# Reading a nanobody interface on a diguanylate cyclase

Our target is a diguanylate cyclase from Rhodospirillales, or possibly one domain of it. Such enzymes make the bacterial messenger cyclic di-GMP.

Target sequence: MANQFRSEPVYNIGHVNEYALDRDSHPSGHHPHSPYPQNEPPHVPHSVADVASILGLPDAAITPAVLKAVTGLLSEADRLRWMESQNRRRQAYLEGLAERDPVVPALNRRGFIRELEALLSTGHGSGTLVLLHVAGIEHLRQIQGLAAGDGALRHVTAHLVGSLRTSDPVGLMGGSDFALLLSGTELTDARDKVRDVMERINQQPFYWQGDVHSFALFSGYHVLQPGENAESAIAAADRARRGLPG

Starting nanobody: QVQLQESGGGLVQAGGSLRLSCTTSGLTSSIALLSWFRQAPGEEREFVGAIMLADGFTDYADSVKGRFTISRDNAKNTFYLQMNSLKTEDTAVYYCAAGRRNYIGSLEDVDYWGQGTQVTVSS

Co-folded model of the target and the binder:
């Protein structure tokens, strides 16, 4: 069902930060801030002078019938612009849900695959795909609950994101398996970079409710090949993670 | 000097069970991870499972999860791979391994290897 409310608020409000989705912001006055629809759009009245200016006519030429017709059209235009603004907000919100993980500040599986497909589609994209399995998180979930597992995932994600270039996609592929796309990075450099991150995680234990937790990490690497698709590249990195070439 | 020696390999019928042992000597307090790998003919060495020494927590490759169990006997300096419900695709040389780090991304991350023991699963 289409949003039919409010004149267009400044677009900048809707693009600010998907992490603010957990904040409860109740709109007041004429400018709703929620991605969810408000009951009514802001109402902006149009005077005889406004209508006269728009039509390029003297105020006296604006009959009540002309005023009513023109203000009706202006109100509909205002409502359509407001609806467009609300739809853009909703679209950005839904796109974030579709491609971002709900727990950690990383891409989900779909978002990561899209980034990998984009690189492969350039025909000369190069880089190394990395799969990283983090062992021990499922055990932690079982003994201390879902929130502890989520905290551990955030802990690992913070080290991955903090150690990689902002242009290097990081995705949580499900469970405790991460994917990294190191564009323009050859195998040796990718191994060195990921080893440094794994060592940092190994040296930085996760604390939860007074207990210290460490994790085992297993990585596998696949140098992107011309003409391959994302599915085969991921499968190759997964095989490499399970088989450990020297 | 750290030394690892596997034993307990052999021939077993599909659906059967086998327990491998890895006798360890010279383990230092710096060893963090004990693990099992396997290598079928013509294939690369494959991760089977590991036990983290600090917590005793274990993790397994998906292909063996639920069938294989790693355990440790500190008094005998031995850790084990209990293999149940064996399949013909489990046929391989099995290696125990030790590392100072809690991560493995390539063969060089493993500091010590055993000599391997053959497991053959017949149909």
């Amino acid at each position: 069902m289409a949003n039919q409310f409010r004149s267009e608020p400044v677009y900048n409000i809707g693009h600010v930060n998907e992490y603010a989705l957990d904040r409860d912001s109740h709109p007041s006055g004429h400018h709703p801030h929620s991605p969810y629809p408000q009951n009514e759009p802001p109402h902006v009245p149009h005077s005889v002078a406004d209508v006269a200016s728009i039509l390029g006519l003297p105020d006296a030429a604006i009959t009540p019938a002309v005023l009513k017709a023109v203000t009706g059209l202006l109100s509909e235009a205002d409502r359509l612009r407001w609806m467009e603004s609300q739809n853009r907000r909703r679209q950005a919100y839904l796109e974030g849900l579709a491609e971002r993980d709900p727990v950690v500040p990383a891409l989900n599986r779909r978002g990561f695959i899209r980034e990998l497909e984009a690189l492969l589609s350039t025909g000369h994209g190069s880089g190394t795909l990395v799969l990283l399995h983090v062992a021990g998180i499922e055990h932690l979930r079982q003994i201390q609950g879902l929130a502890a597992g989520d905290g551990a995932l955030r802990h690992v994600t913070a080290h991955l994101v903090g150690s990689l270039r902002t242009s290097d996609p990081v995705g949580l592929m499900g469970g405790s398996d991460f994917a990294l796309l190191l564009s323009g990075t050859e195998l040796t450099d990718a191994r060195d970079k990921v080893r440094d991150v794994m060592e940092r995680i190994n040296q930085q234990p996760f604390y939860w409710q007074g207990d210290v937790h460490s994790f085992a990490l297993f990585s596998g690497y696949h140098v992107l090949q011309p003409g391959e698709n994302a599915e085969s590249a991921i499968a190759a990195a997964d095989r490499a993670r399970r088989g450990l070439p020297g | 000097q750290v030394q690892l020696q596997e034993s307990g390999g052999g021939l077993v019928q599909a659906g059967g069970s086998l327990r491998l042992s890895c006798t360890t000597s010279g383990l230092t307090s710096s060893i963090a991870l004990l693990s099992w790998f396997r290598q079928a003919p013509g294939e690369e060495r494959e991760f089977v499972g590991a036990i983290m020494l600090a917590d005793g927590f274990t993790d397994y490759a998906d292909s063996v999860k639920g069938r294989f169990t790693i355990s440790r006997d500190n008094a005998k300096n031995t850790f084990y791979l209990q293999m149940n419900s064996l399949k013909t695709e489990d046929t391989a040389v099995y290696y125990c391994a030790a590392g100072r780090r809690n991560y493995i991304g390539s063969l060089e991350d493993v500091d010590y290897w055993g000599q391997g023991t053959q497991v053959t699963v017949s149909s």

The site combines strand residues (H133, A135, A216 to S219), a helical face (R195 to N202) and loops near the C-terminus (G243 to G246). Numbering is sequential along each chain, with no antibody scheme; here, residues numbered 133 or higher are the target's, and lower ones are the binder's.

All structures and outcomes are computed, and none has experimental confirmation. Each candidate is compared with the parent sequence, the best design so far.

## 1. D59Y

D59, in CDR2, hydrogen-bonds to the target's H133 and rests against A135. Is the D59Y version a better predicted binder than the parent sequence?

No, it is predicted to be poorer. Tyrosine touches A135 and F218 but loses the hydrogen bond, a trade that apparently does not pay. We keep D59.

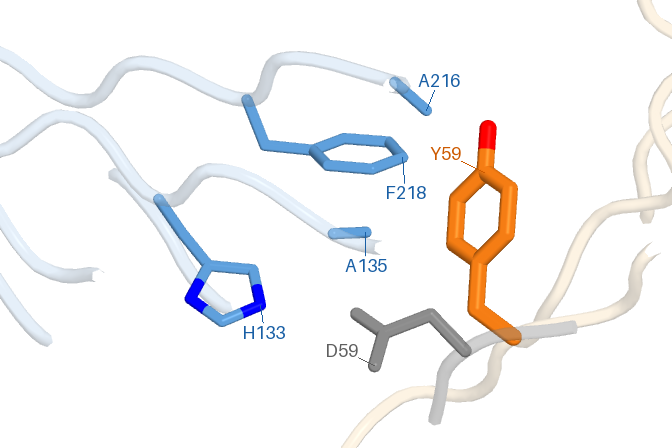
D59Y beside H133, A135 and F218, with the old side chain gray, the new one orange and target residues blue. In every panel, a dashed line is a polar contact in that particular model; the text counts only contacts that most of the models share.

## 2. G105D and L107A

In CDR3, G105 grazes M198, S219 and Y221, while L107 lies against L244 and G246. If you tried G105D with L107A, what would you anticipate?

A steep decline in predicted binding. No reliable pose emerges, so we have no new contacts to read. Aspartate may crowd a spot suited to glycine, but the edits are not separated. Both are dropped.

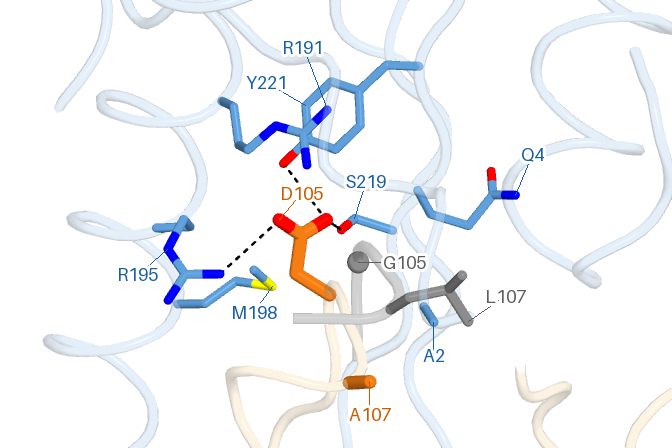
G105D and L107A, with target residues including M198, S219 and Y221.

## 3. M52I and D55G

In CDR2, M52 touches S214 and F215, and D55 has no lasting target contact. Are M52I and D55G together a help, a hindrance or neither?

A predicted help. I52 settles against A216, while G55 makes no steady contact either. A branched side chain may fit the strand better, or glycine may relax the loop; neither edit can claim the credit alone. Both enter the parent sequence.

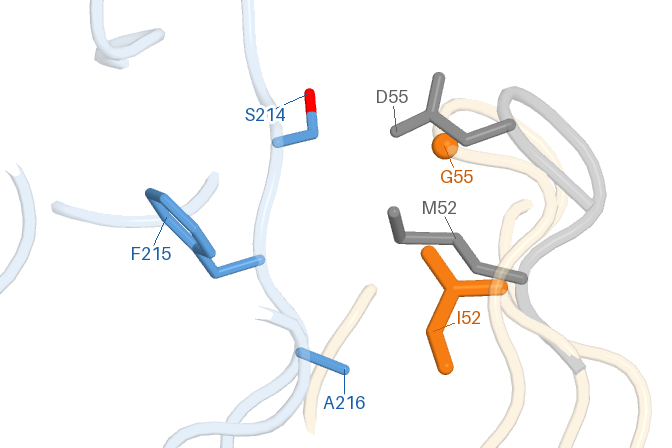
M52I and D55G, with S214, F215 and A216.

## 4. L107S

In this parent sequence, L107 no longer touches the target consistently. Does L107S make a better binder?

Yes, the prediction improves. S107 meets L244. In the framework, R45 and F47 regain backbone hydrogen bonds to L244 and R242, and E44 reaches P245, although E46 leaves G243. The smaller, polar residue perhaps lets the target's tail settle against the framework. S107 is carried forward.

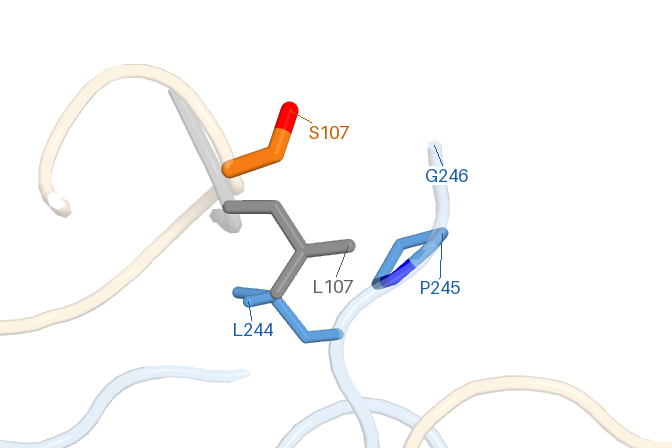
L107S with L244, P245 and G246.

## 5. F57A

The ring of F57, in CDR2, covers A135, G136, H139 and F215. What would you expect from F57A?

An improvement in modelled binding. Alanine retains only H139, but L33 gains A216 and I52 gains F215, while E108 loses R195. Removing the ring may let neighbouring residues sit closer to the target. A57 joins the parent sequence.

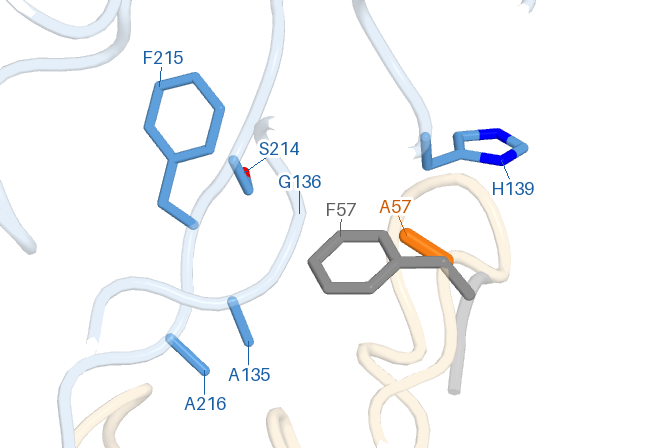
F57A with A135, G136, H139 and F215.

## 6. I52V and I104S

I52 now contacts F215 and A216. I104, in CDR3, pairs its backbone with L217 and S219 and lays its side chain on F218. What is your verdict on I52V with I104S?

A severe hindrance in the prediction, leaving no trustworthy pose. Both edits remove hydrophobic surface beside the same strand, which could explain it, though this pair cannot apportion the blame. Neither is kept.

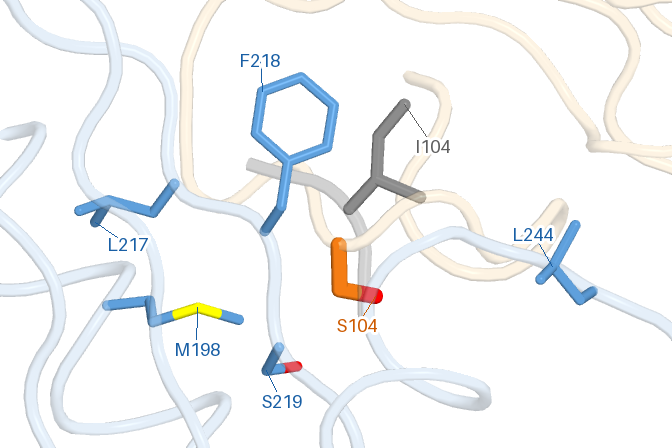
I104S with L217, F218 and S219.

## 7. A57D

A57 touches only H139. Is the A57D version better than the parent sequence?

No, it is expected to bind less well. Aspartate keeps that contact and even adds a hydrogen bond to H139, so the contacts do not explain the decline. Perhaps shedding water from the charge costs more than the bond returns. Alanine stays.

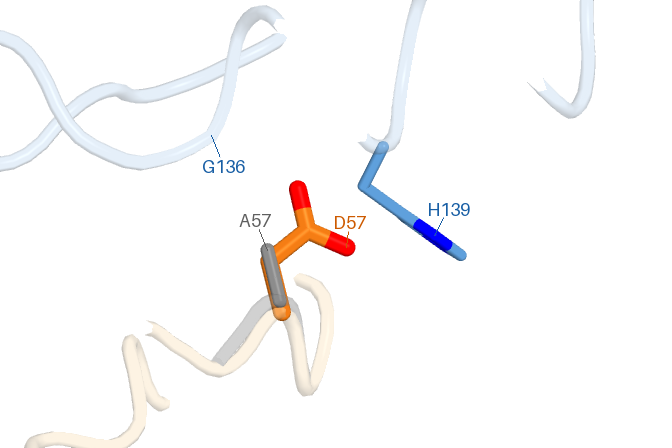
A57D with G136 and H139.

## 8. D59I

D59 hydrogen-bonds to H133 and nestles against both H133 and A135. What might D59I do?

It brings a large predicted decline. Isoleucine touches only A135, and L33 loses A216 and F218. Like tyrosine, it gives up the H133 bond, and its branching may also disturb nearby packing. We retain D59.

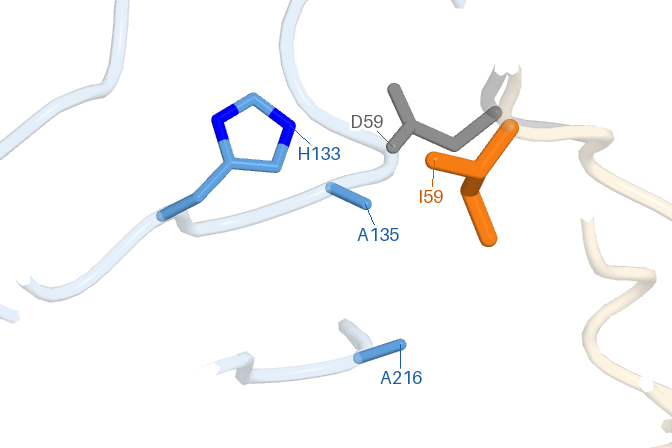
D59I with H133, A135 and A216.

## 9. Y103H

Y103, in CDR3, spreads across R195, M198, E199, N202 and L217, hydrogen-bonding to E199. Does Y103H help, hinder or do neither?

It hinders computed binding. Histidine keeps R195, M198 and L217 but loses E199 and N202. The shorter ring, lacking tyrosine's hydroxyl, probably cannot span this helical face. Y103 remains.

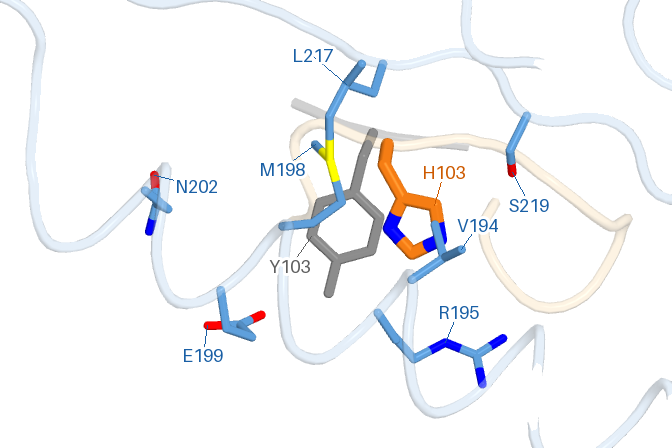
Y103H with R195, M198, E199, N202 and L217.

## 10. I52V

Return to I52, lying against F215 and A216. Is I52V alone an advance on the parent sequence?

No, it is a poorer predicted binder. Valine exchanges F215 for S214, and N102 loses its contact with A216. Being one carbon smaller, it may underfill the space. The decline is milder than in candidate 6, suggesting that I104S contributed there. I52 stays.

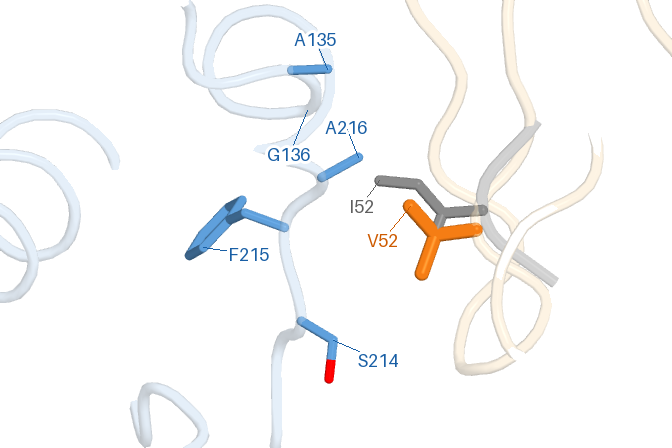
I52V with S214, F215 and A216.

## 11. I104W

I104 supplies backbone bonds to L217 and S219 and side-chain contact with F218. What do you anticipate from I104W?

Essentially no predicted change. Tryptophan preserves those interactions and reaches L244. E46 gains a salt bridge to R242, and R45 trades its backbone pairing with L244 for other hydrogen bonds to the G243 and L244 backbone. However, R101 loses its salt bridge to E199, and N102 its bond to N202. The gains and losses seem to cancel, and we keep I104.

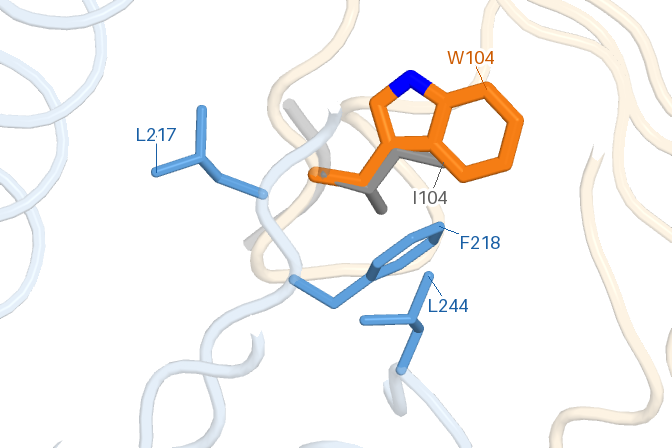
I104W with L217, F218 and L244.

## 12. S35N and D59E

S35, in CDR1, only brushes F218, while D59 bonds to H133 and touches A135. How would you judge S35N with D59E?

A hindrance, by the prediction. Both positions retain their contacts, including the H133 bond, while N102 loses A216. The contacts explain little; either larger side chain might nudge the binder out of place. Both edits are discarded.

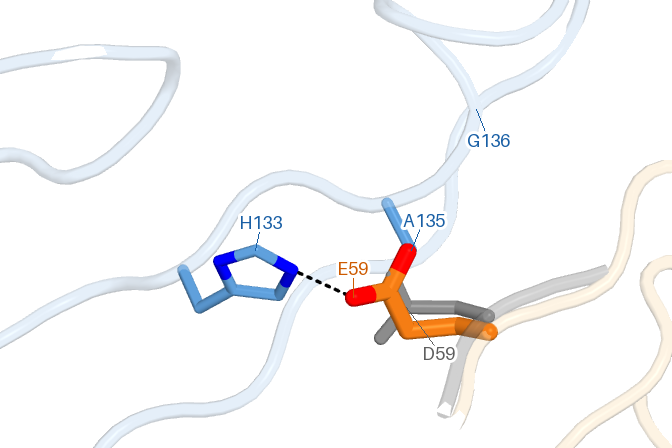
D59E with H133, A135 and G136.

## 13. S106G

S106, in CDR3, bonded to R195 at the start but now just skims L244. Is the S106G version the better binder?

No, the two are predicted to be on par. Glycine lightly touches R191, L244 and P245, and the G105 backbone gains a hydrogen bond to R191. The serine side chain apparently contributes little. The parent sequence is unchanged.

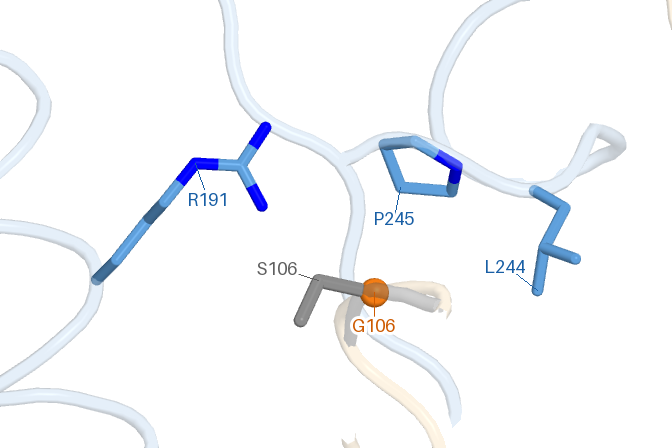
S106G with R191, L244 and P245.

## 14. S106I

Starting again from S106 and its faint contact with L244, what would you expect of S106I?

Much the same modelled binding. Isoleucine leans on R191, while Y103 loses R195. With glycine, serine and isoleucine faring alike, this position seems permissive. S106 stays.

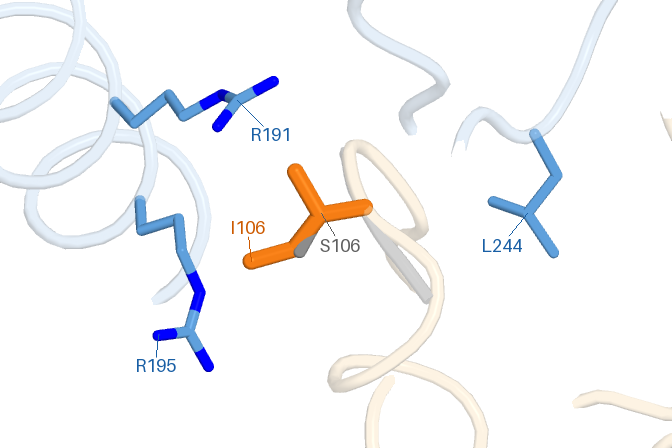
S106I with R191, R195 and L244.

## What this target wants

The best design is candidate 5, carrying M52I, D55G, F57A and L107S. Its predicted binding is far better than the start's, and its interface is modelled with confidence.

Final sequence: QVQLQESGGGLVQAGGSLRLSCTTSGLTSSIALLSWFRQAPGEEREFVGAIILAGGATDYADSVKGRFTISRDNAKNTFYLQMNSLKTEDTAVYYCAAGRRNYIGSSEDVDYWGQGTQVTVSS

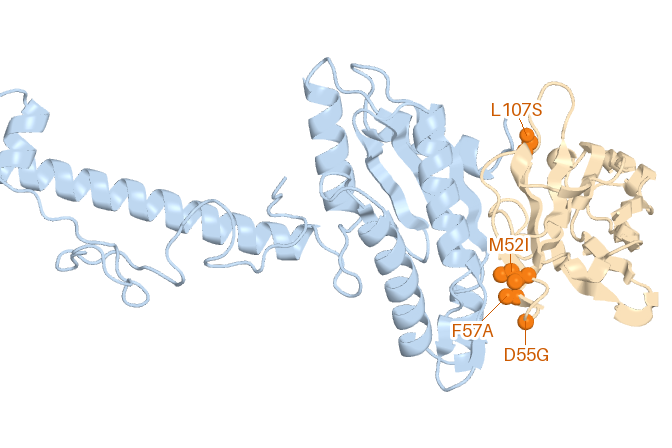
The final complex, with the target pale blue, the binder pale orange and the changed side chains as orange spheres.

The predictions favor a CDR3 that pairs with the target's strand through the backbones of N102 and I104. They favor a substantial hydrophobic residue at 104, over F218, and tyrosine at 103, across the helix. R101 and D109 form flanking salt bridges to E199 and R195, though neither was edited.

In CDR2, they favor isoleucine over valine at 52, small uncharged alanine at 57, and aspartate at 59, facing H133. Serine at 107 appears to suit the target's tail, which the framework holds through F37, R45, F47 and W113. Position 106 tolerates varied side chains.

The predictions argue against phenylalanine or aspartate at 57, tyrosine or isoleucine at 59, and histidine at 103. They also disfavor G105D with L107A, I52V with I104S, and S35N with D59E, each judged as a pair.